Computed interface between a nanobody and a ribbon-helix-helix domain protein

The nanobody covers a mostly helical surface of the target: one helix, the short loop that follows it, and the start of the next helix. The target is a ribbon-helix-helix domain-containing protein from Alphaproteobacteria, a fold best known from small DNA-binding proteins. Every effect on binding described here comes from a structure prediction model, not from a laboratory experiment. Numbering is sequential along each chain as shown.

Target sequence: MTGTIVKRSIEIAGHRTSISLEDAFWAALKDIAAIEGKTLRALIAEIDSSRGGTNLSSAIRLRVLAHYRHP
Starting nanobody sequence: EVQLVESGGGLVRAGGSLRLSCAASLRSPDLEIKVMGWFRQDPGKEREFVAAISMFSPLTSYPDSVKGRFTISKDNARNAVYLQMNNLKPEDTAVYYCAVVLADSDSDNGYGYWGQGTQVTVSS

In silico complex, binder last:
Amino acid sequence: MTGTIVKRSIEIAGHRTSISLEDAFWAALKDIAAIEGKTLRALIAEIDSSRGGTNLSSAIRLRVLAHYRHP
Amino acid sequence: EVQLVESGGGLVRAGGSLRLSCAASLRSPDLEIKVMGWFRQDPGKEREFVAAISMFSPLTSYPDSVKGRFTISKDNARNAVYLQMNNLKPEDTAVYYCAVVLADSDSDNGYGYWGQGTQVTVSS
Repeated sequence: MTGTIVKRSIEIAGHRTSISLEDAFWAALKDIAAIEGKTLRALIAEIDSSRGGTNLSSAIRLRVLAHYRHP
Repeated sequence: EVQLVESGGGLVRAGGSLRLSCAASLRSPDLEIKVMGWFRQDPGKEREFVAAISMFSPLTSYPDSVKGRFTISKDNARNAVYLQMNNLKPEDTAVYYCAVVLADSDSDNGYGYWGQGTQVTVSS
């Protein structure tokens, strides 16, 4: 597993958005979606809607961190 | 790759209890289940998440609609999960589906294998 940032495009509510994440964070995000019974797209949409002015990729990293600190 | 068999559905009066079971059969020793979950669906409505359990840790998850009434548990030796449903209400009436997420899944949707469903009917 590398620390290489990978740029990914995803569609949220008909709008394409770009996410730049290391593979480890992407995999962790998928694990969180699974345990919460959501699609990955739905989880990202929730994070996007609640992030305020923060960068989406940064908001995702923070969400992953929060999950593993206090699941 | 994975076969899922649900059981334990039926008709029960409001306030009653049911216990659902789901057993997974893996076609290959290389397959490993990461998460097992329960979903339910009313006719004409979207599928609703009910409960999930990690097969690697004690972690469980429930939506507010069932929290405190439903409990998911597992038997790793049998690749099985159970859903104890207490204080059932008419709005819990649905087809209940078991689903799994495999370790090393490439799918963005996670839950790649689903059972046929078992009917739960809660009468007033």

In the modelled starting complex, three parts of the nanobody meet this surface. In CDR1, K34 forms a salt bridge with target D31 and V35 rests against target A34. In CDR2, A52, L59 and S61 pack against target I35, and the S61 side chain also hydrogen-bonds to the I35 backbone. In CDR3, D108 packs against target L40, while Y111 packs on target A34 and hydrogen-bonds to its backbone. Framework residues F39 and F49 lie against target G37, F49 also reaching E36. In each round below, substitutions are made in the best design so far, the parent.

1. Round 1 combines L to R at position 59 (CDR2) with Y to W at position 111 (CDR3). Predicted binding is far weaker, and the parent stays. L59 packs on target I35; Y111 holds A34 by packing and a hydrogen bond. The model gives no reliable placement for the variant, so its new contacts cannot be read. Tryptophan's lack of a hydroxyl may matter, but the pair is not separated.

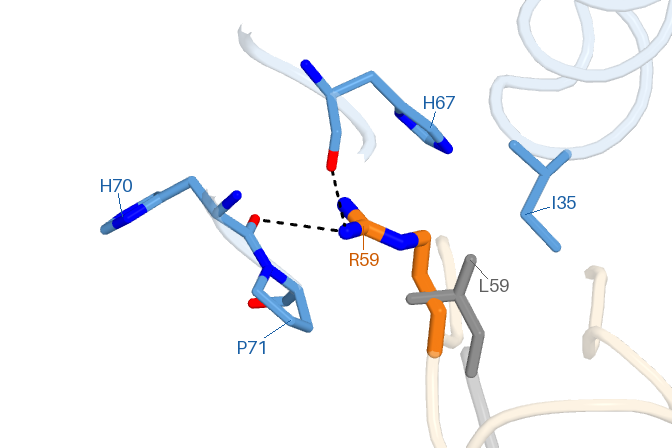
Close-up of L59R near target I35, H67, H70 and P71, with the old side chain gray, the new one orange and the target's residues blue. Each close-up shows one of several predicted models, with close polar atoms joined by dashes; only those that persist from model to model count as bonds in the text.

2. Round 2 makes three substitutions: S to G at position 54 (CDR2), D to F at position 108 and Y to V at position 111 (both CDR3). The modelled interaction becomes far weaker, so the parent is kept. S54 has only slight contact with target I35, whereas D108 packs on L40 and Y111 anchors at A34. Valine has neither tyrosine's ring nor its hydroxyl, a plausible part of the loss, though no trustworthy pose confirms it.

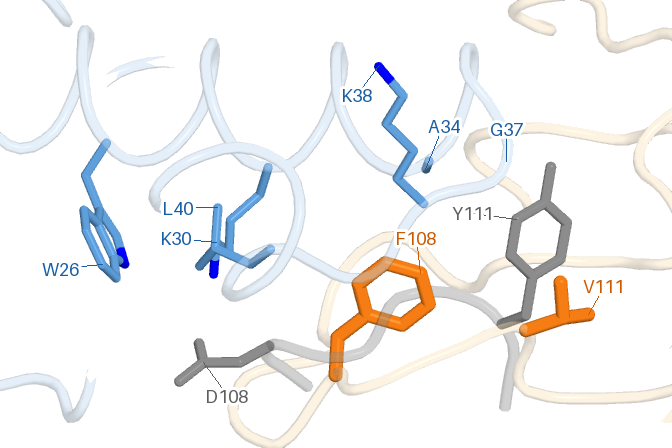
Close-up of D108F and Y111V near target W26, K30, A34, G37, K38 and L40.

3. Round 3 pairs D to T at position 108 with Y to W at position 111. Again predicted binding is far weaker and the parent is unchanged. Both CDR3 residues touch the target in the parent, at L40 and A34 respectively. Threonine removes a negative charge and tryptophan removes a hydroxyl; either could contribute, and without a dependable pose the two cannot be told apart.

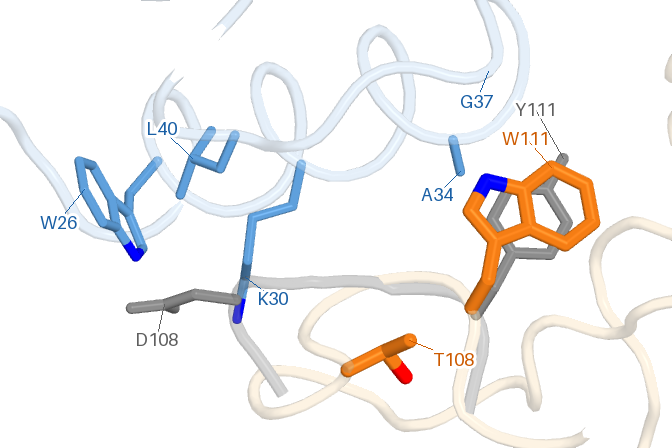
Close-up of D108T and Y111W, laid onto the earlier design's pose, near target W26, K30, A34, G37 and L40.

4. Round 4 brings A to V at position 52, S to N at position 61 (both CDR2) and Y to G at position 111. The modelled interaction is far weaker; the parent remains. A52 and S61 both sit against target I35, and S61 hydrogen-bonds to its backbone. Glycine at 111 has no side chain with which to replace tyrosine's contacts at A34, a likely contributor, but all three changes fall at the interface and the variant's pose is unreliable.

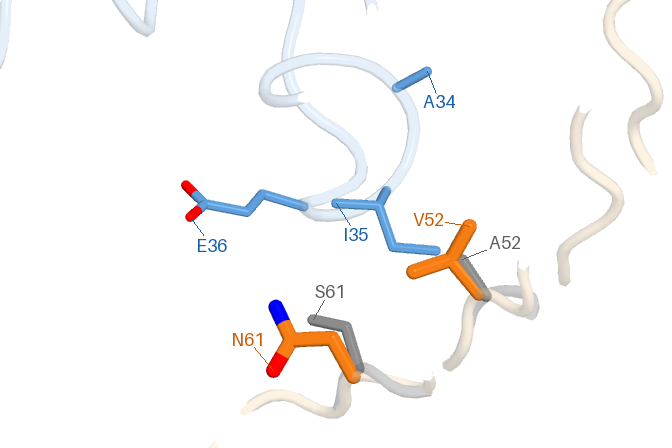
Close-up of S61N and A52V, laid onto the earlier design's pose, near target A34, I35 and E36.

5. Round 5 joins L to R at position 59 with S to G at position 107 and N to D at position 109 (both CDR3). Predicted binding is essentially unchanged, and the parent is retained. R59 keeps packing on target I35 and adds H67 and P71, with hydrogen bonds to H67 and to the backbones of H67 and H70. D109 gains a salt bridge with target K30, while G107 loses S107's slight contact there. The contacts do not explain why so many additions bring no gain.

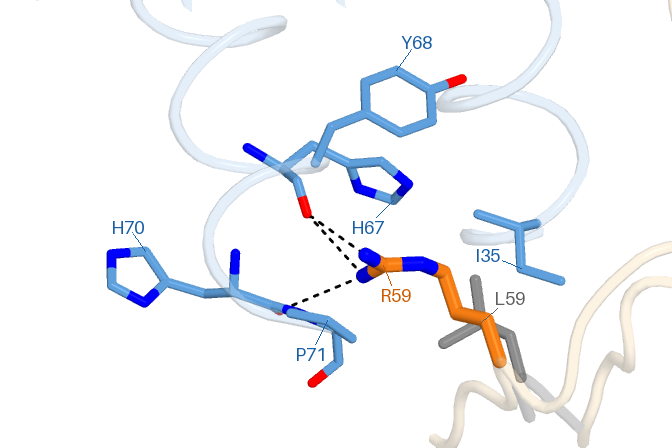
Close-up of L59R near target I35, H67, Y68, H70 and P71.

6. Round 6 sets I to Y at position 53 (CDR2) beside D to Y at position 108. The modelled interaction holds level with the parent, which is not replaced. Y53, like I53, only grazes target I35. Y108 packs on target L40 and R41, pairs with them backbone to backbone, and hydrogen-bonds through its side chain to the E11 backbone; neighboring N109 gains a hydrogen bond to R41. Tyrosine's size and polarity seem to suit this spot about as well as aspartate does.

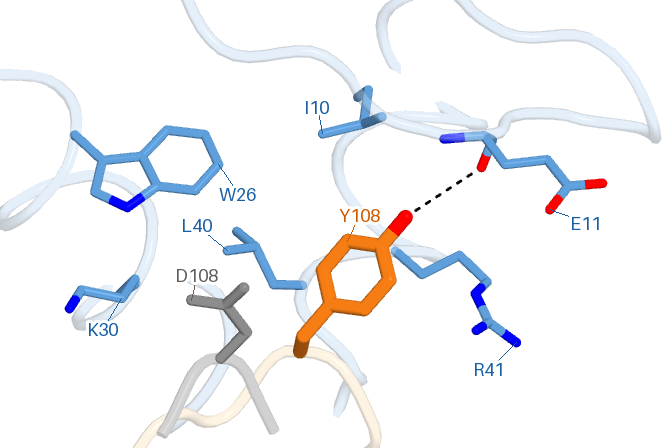
Close-up of D108Y near target I10, E11, W26, K30, L40 and R41.

7. Round 7 tests D to Q at position 106 (CDR3) and Y to I at position 111. Predicted binding falls to far weaker, and the parent carries on. D106 lies only lightly near target K30, while Y111 makes firm contact with A34. Isoleucine is greasy but cannot form a side-chain hydrogen bond, which may account for some of the loss; no reliable pose is available to check.

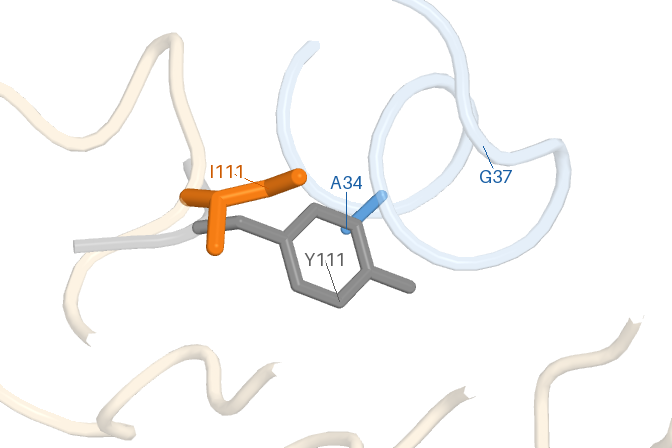
Close-up of Y111I, laid onto the earlier design's pose, near target A34 and G37.

8. Round 8 couples D to T at position 108 with Y to I at position 111. The modelled interaction is far weaker, leaving the parent in place. In the parent these residues pack on target L40 and A34, and Y111 also bonds to the A34 backbone. Isoleucine's missing hydroxyl is again a possible reason, but threonine changes at the same time and the variant has no dependable pose.

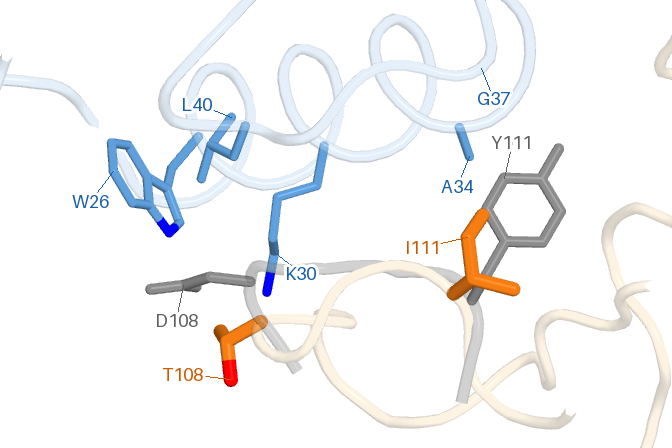
Close-up of Y111I and D108T, laid onto the earlier design's pose, near target W26, K30, A34, G37 and L40.

9. Round 9 puts L at position 52 in place of A, and W at position 106 in place of D. Predicted binding is far weaker; the parent is not changed. Small A52 packs directly on target I35, whereas D106 has only light contact with K30. The bulkier leucine may crowd the contact at I35, though the tryptophan could also be responsible and the placement is not trustworthy.

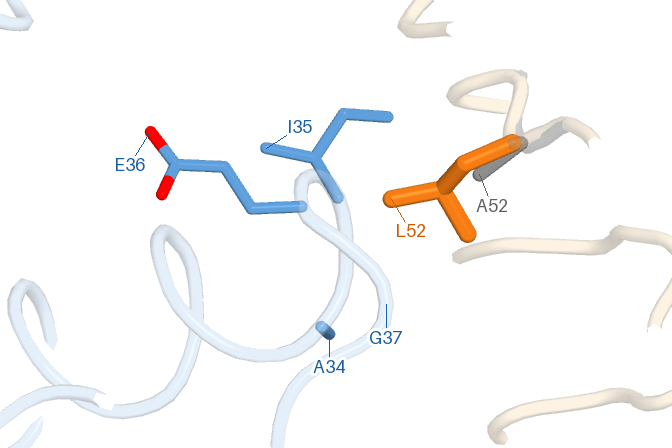
Close-up of A52L, laid onto the earlier design's pose, near target A34, I35, E36 and G37.

10. Round 10 changes S to M at position 61 and Y to F at position 111. The modelled interaction becomes far weaker, and the parent persists. S61 and Y111 each hydrogen-bond to the target backbone, at I35 and A34. Methionine and phenylalanine both lack the hydroxyls they replace, so losing these bonds is a reasonable inference, even without a reliable pose.

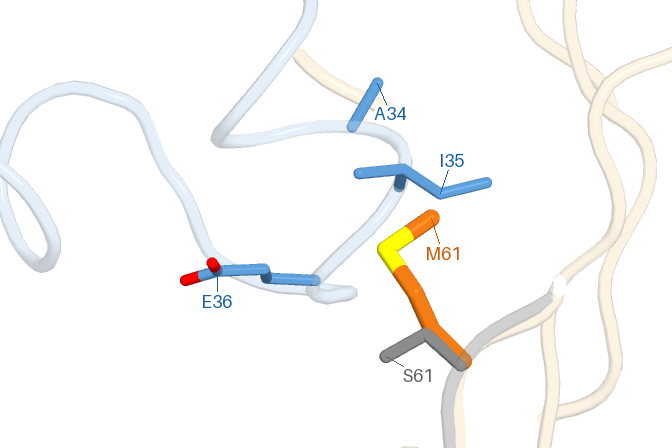
Close-up of S61M, laid onto the earlier design's pose, near target A34, I35 and E36.

11. Round 11 introduces D to E at position 106 and G to P at position 110 (CDR3). Predicted binding is stronger, and this variant becomes the parent. E106 still only brushes target K30, but P110 packs on A34, where G110 had no steady contact. V101 also reaches A34, and D108 trades its packing on L40 for a backbone pairing there and a side-chain hydrogen bond to the R41 backbone. V35 loses its packing on A34. Proline's nonpolar ring suits the alanine surface, though the two substitutions are not tested apart.

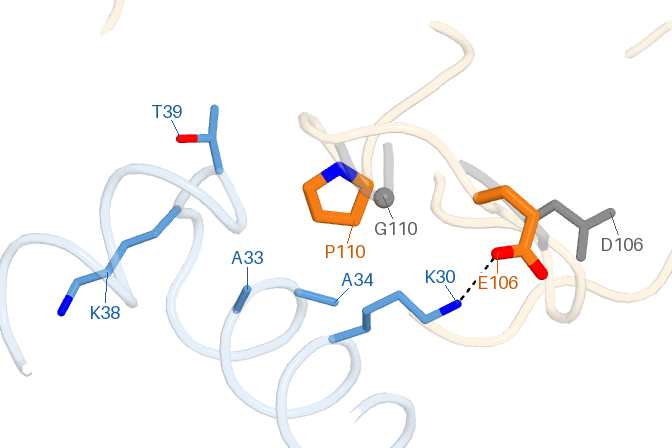
Close-up of G110P and D106E near target K30, A33, A34, K38 and T39.

12. Round 12 applies K to R at position 34, S to Y at position 54 and L to R at position 59. The modelled interaction gets stronger, and the new design is carried forward. R34 keeps the salt bridge with target D31. Y54 packs on D31 and I35 and hydrogen-bonds to H67 and the D31 backbone, whereas S54 scarcely met I35. R59 leaves I35, packs on H67 and P71, and hydrogen-bonds to H67 and its backbone. F39 and N109 lose contacts at G37 and T39. The larger polar side chains plausibly help together; none can be credited alone.

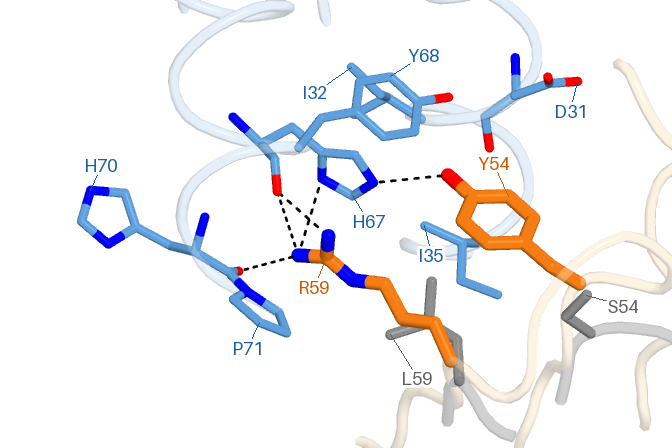
Close-up of L59R and S54Y near target D31, I32, I35, H67, Y68, H70 and P71.

13. Round 13 places D at both 105 and 106 in CDR3, replacing S and E. Predicted binding is about the same, so the parent stands. Position 105 keeps its backbone hydrogen bond to target K30, and D106 gains a salt bridge with K30 that E106 lacks. Opposite charges pair as expected, yet the contacts do not show why this adds nothing.

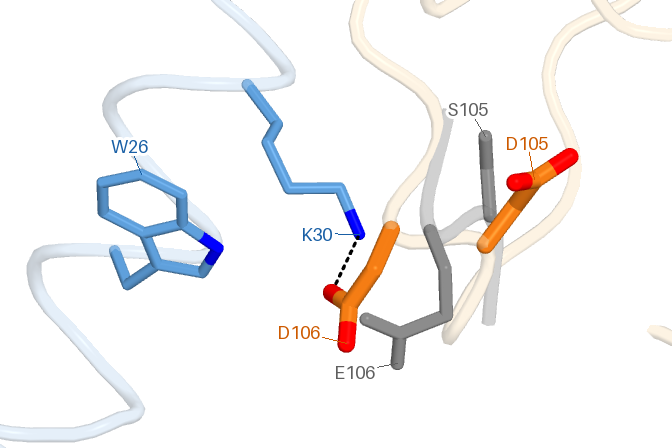
Close-up of E106D and S105D near target W26 and K30.

14. Round 14 substitutes R for I at position 53 and Y for R at position 59. The modelled interaction is far weaker, and the parent is kept. R53 touches target I35 as lightly as I53 does. Y59 packs on I35 but gives up R59's hydrogen bonds and packing at H67 and P71, while Y54 and F56 lose contacts with D31. The loss of arginine's polar contacts fits the result, though the added charge at 53 may also play a part.

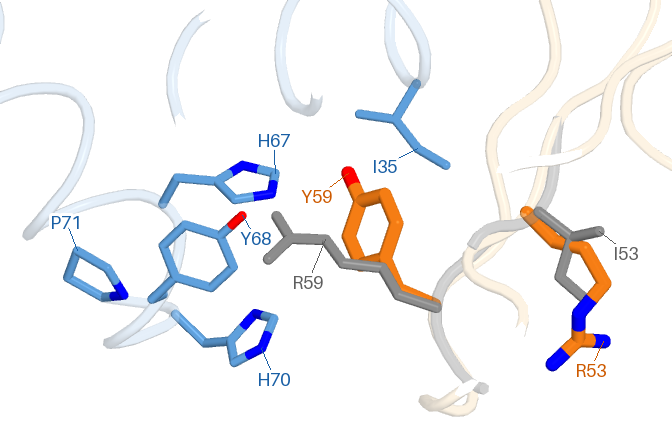
Close-up of R59Y and I53R near target I35, H67, Y68, H70 and P71.

15. Round 15 exchanges R for H at position 34 and V for Y at position 101 (CDR3). Predicted binding is weaker, and the parent does not change. H34 has a hydrogen bond to target D31 in place of the salt bridge. Y101 packs on K30, D31 and A34 and hydrogen-bonds to D31, but Y54 and F56 lose their contacts with D31. Histidine's weaker tendency to carry positive charge may explain part of the decline.

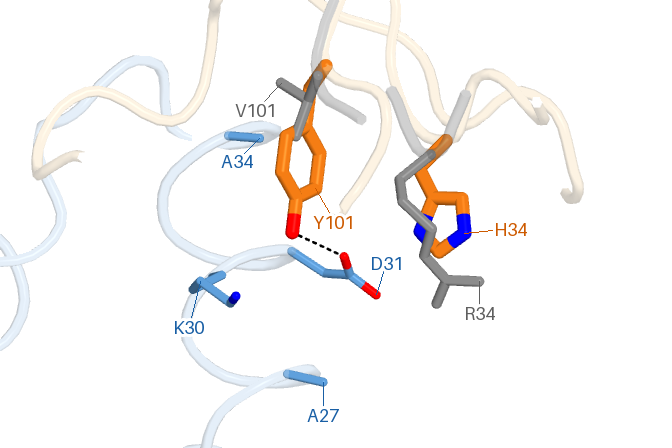
Close-up of V101Y and R34H near target A27, K30, D31 and A34.

16. Round 16 swaps S for H at position 105 and E for W at position 106. The modelled interaction is stronger, and this design replaces the parent. H105 keeps the backbone hydrogen bond to target K30, joined by new ones from L102 and A103. W106 packs on R8, W26 and L40, where E106 had no steady contact. A large aromatic side chain suits this largely nonpolar patch, a likely but unisolated source of the gain.

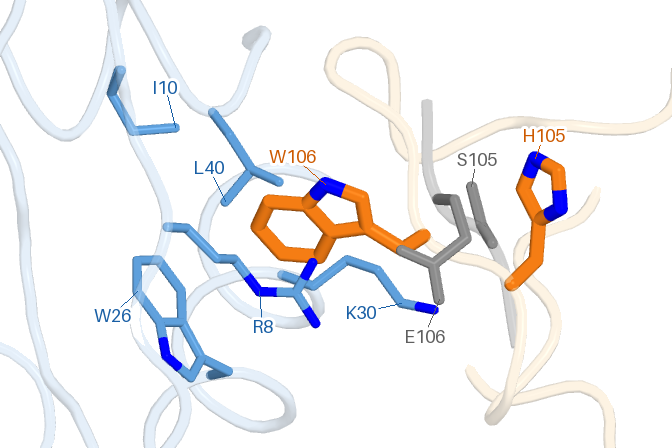
Close-up of E106W and S105H near target R8, I10, W26, K30 and L40.

The design from round 16 is the best overall, with predicted binding far stronger than that of the starting nanobody.

Final nanobody sequence: EVQLVESGGGLVRAGGSLRLSCAASLRSPDLEIRVMGWFRQDPGKEREFVAAIYMFSPRTSYPDSVKGRFTISKDNARNAVYLQMNNLKPEDTAVYYCAVVLADHWSDNPYGYWGQGTQVTVSS

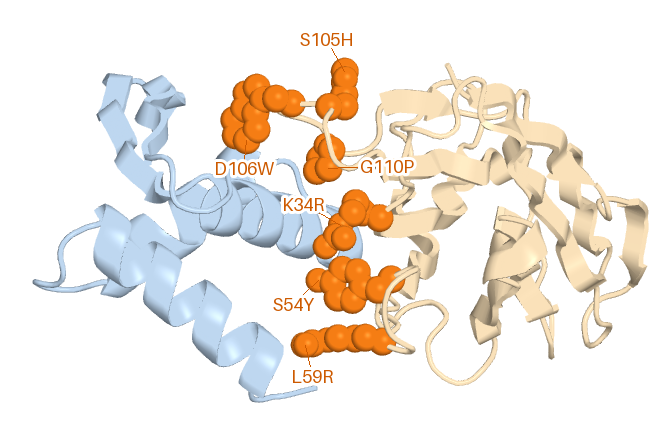
The whole final complex, with the target pale blue, the binder pale orange and the side chains that differ from the start shown as orange spheres.

The predictions favor a binder that grips the target's D31 to I35 helix with polar anchors and small packing residues, then reaches outward on both sides. Position 111 favors tyrosine, which packs on A34 and bonds to its backbone: every design with W, V, G, I or F there is far weaker, although other substitutions always accompany it. Positions 52 and 61 do best as alanine and serine against I35; larger replacements appear only in failing combinations, so caution is due. Position 34 favors a firm positive charge facing D31. Tyrosine at 54 and arginine at 59 extend the contact to D31, H67 and P71, but arginine at 59 brings no gain in round 5, so its value seems to depend on its partners. In CDR3, proline at 110 suits A34, and tryptophan at 106 suits W26 and L40 in the final setting, despite its presence in the failed round 9. Aspartate at 108 serves well beside L40 and R41, and tyrosine is tolerated there. What to avoid is losing the tyrosine at 111, crowding I35, or counting on an extra salt bridge to K30, which brings no predicted gain in either round where one forms.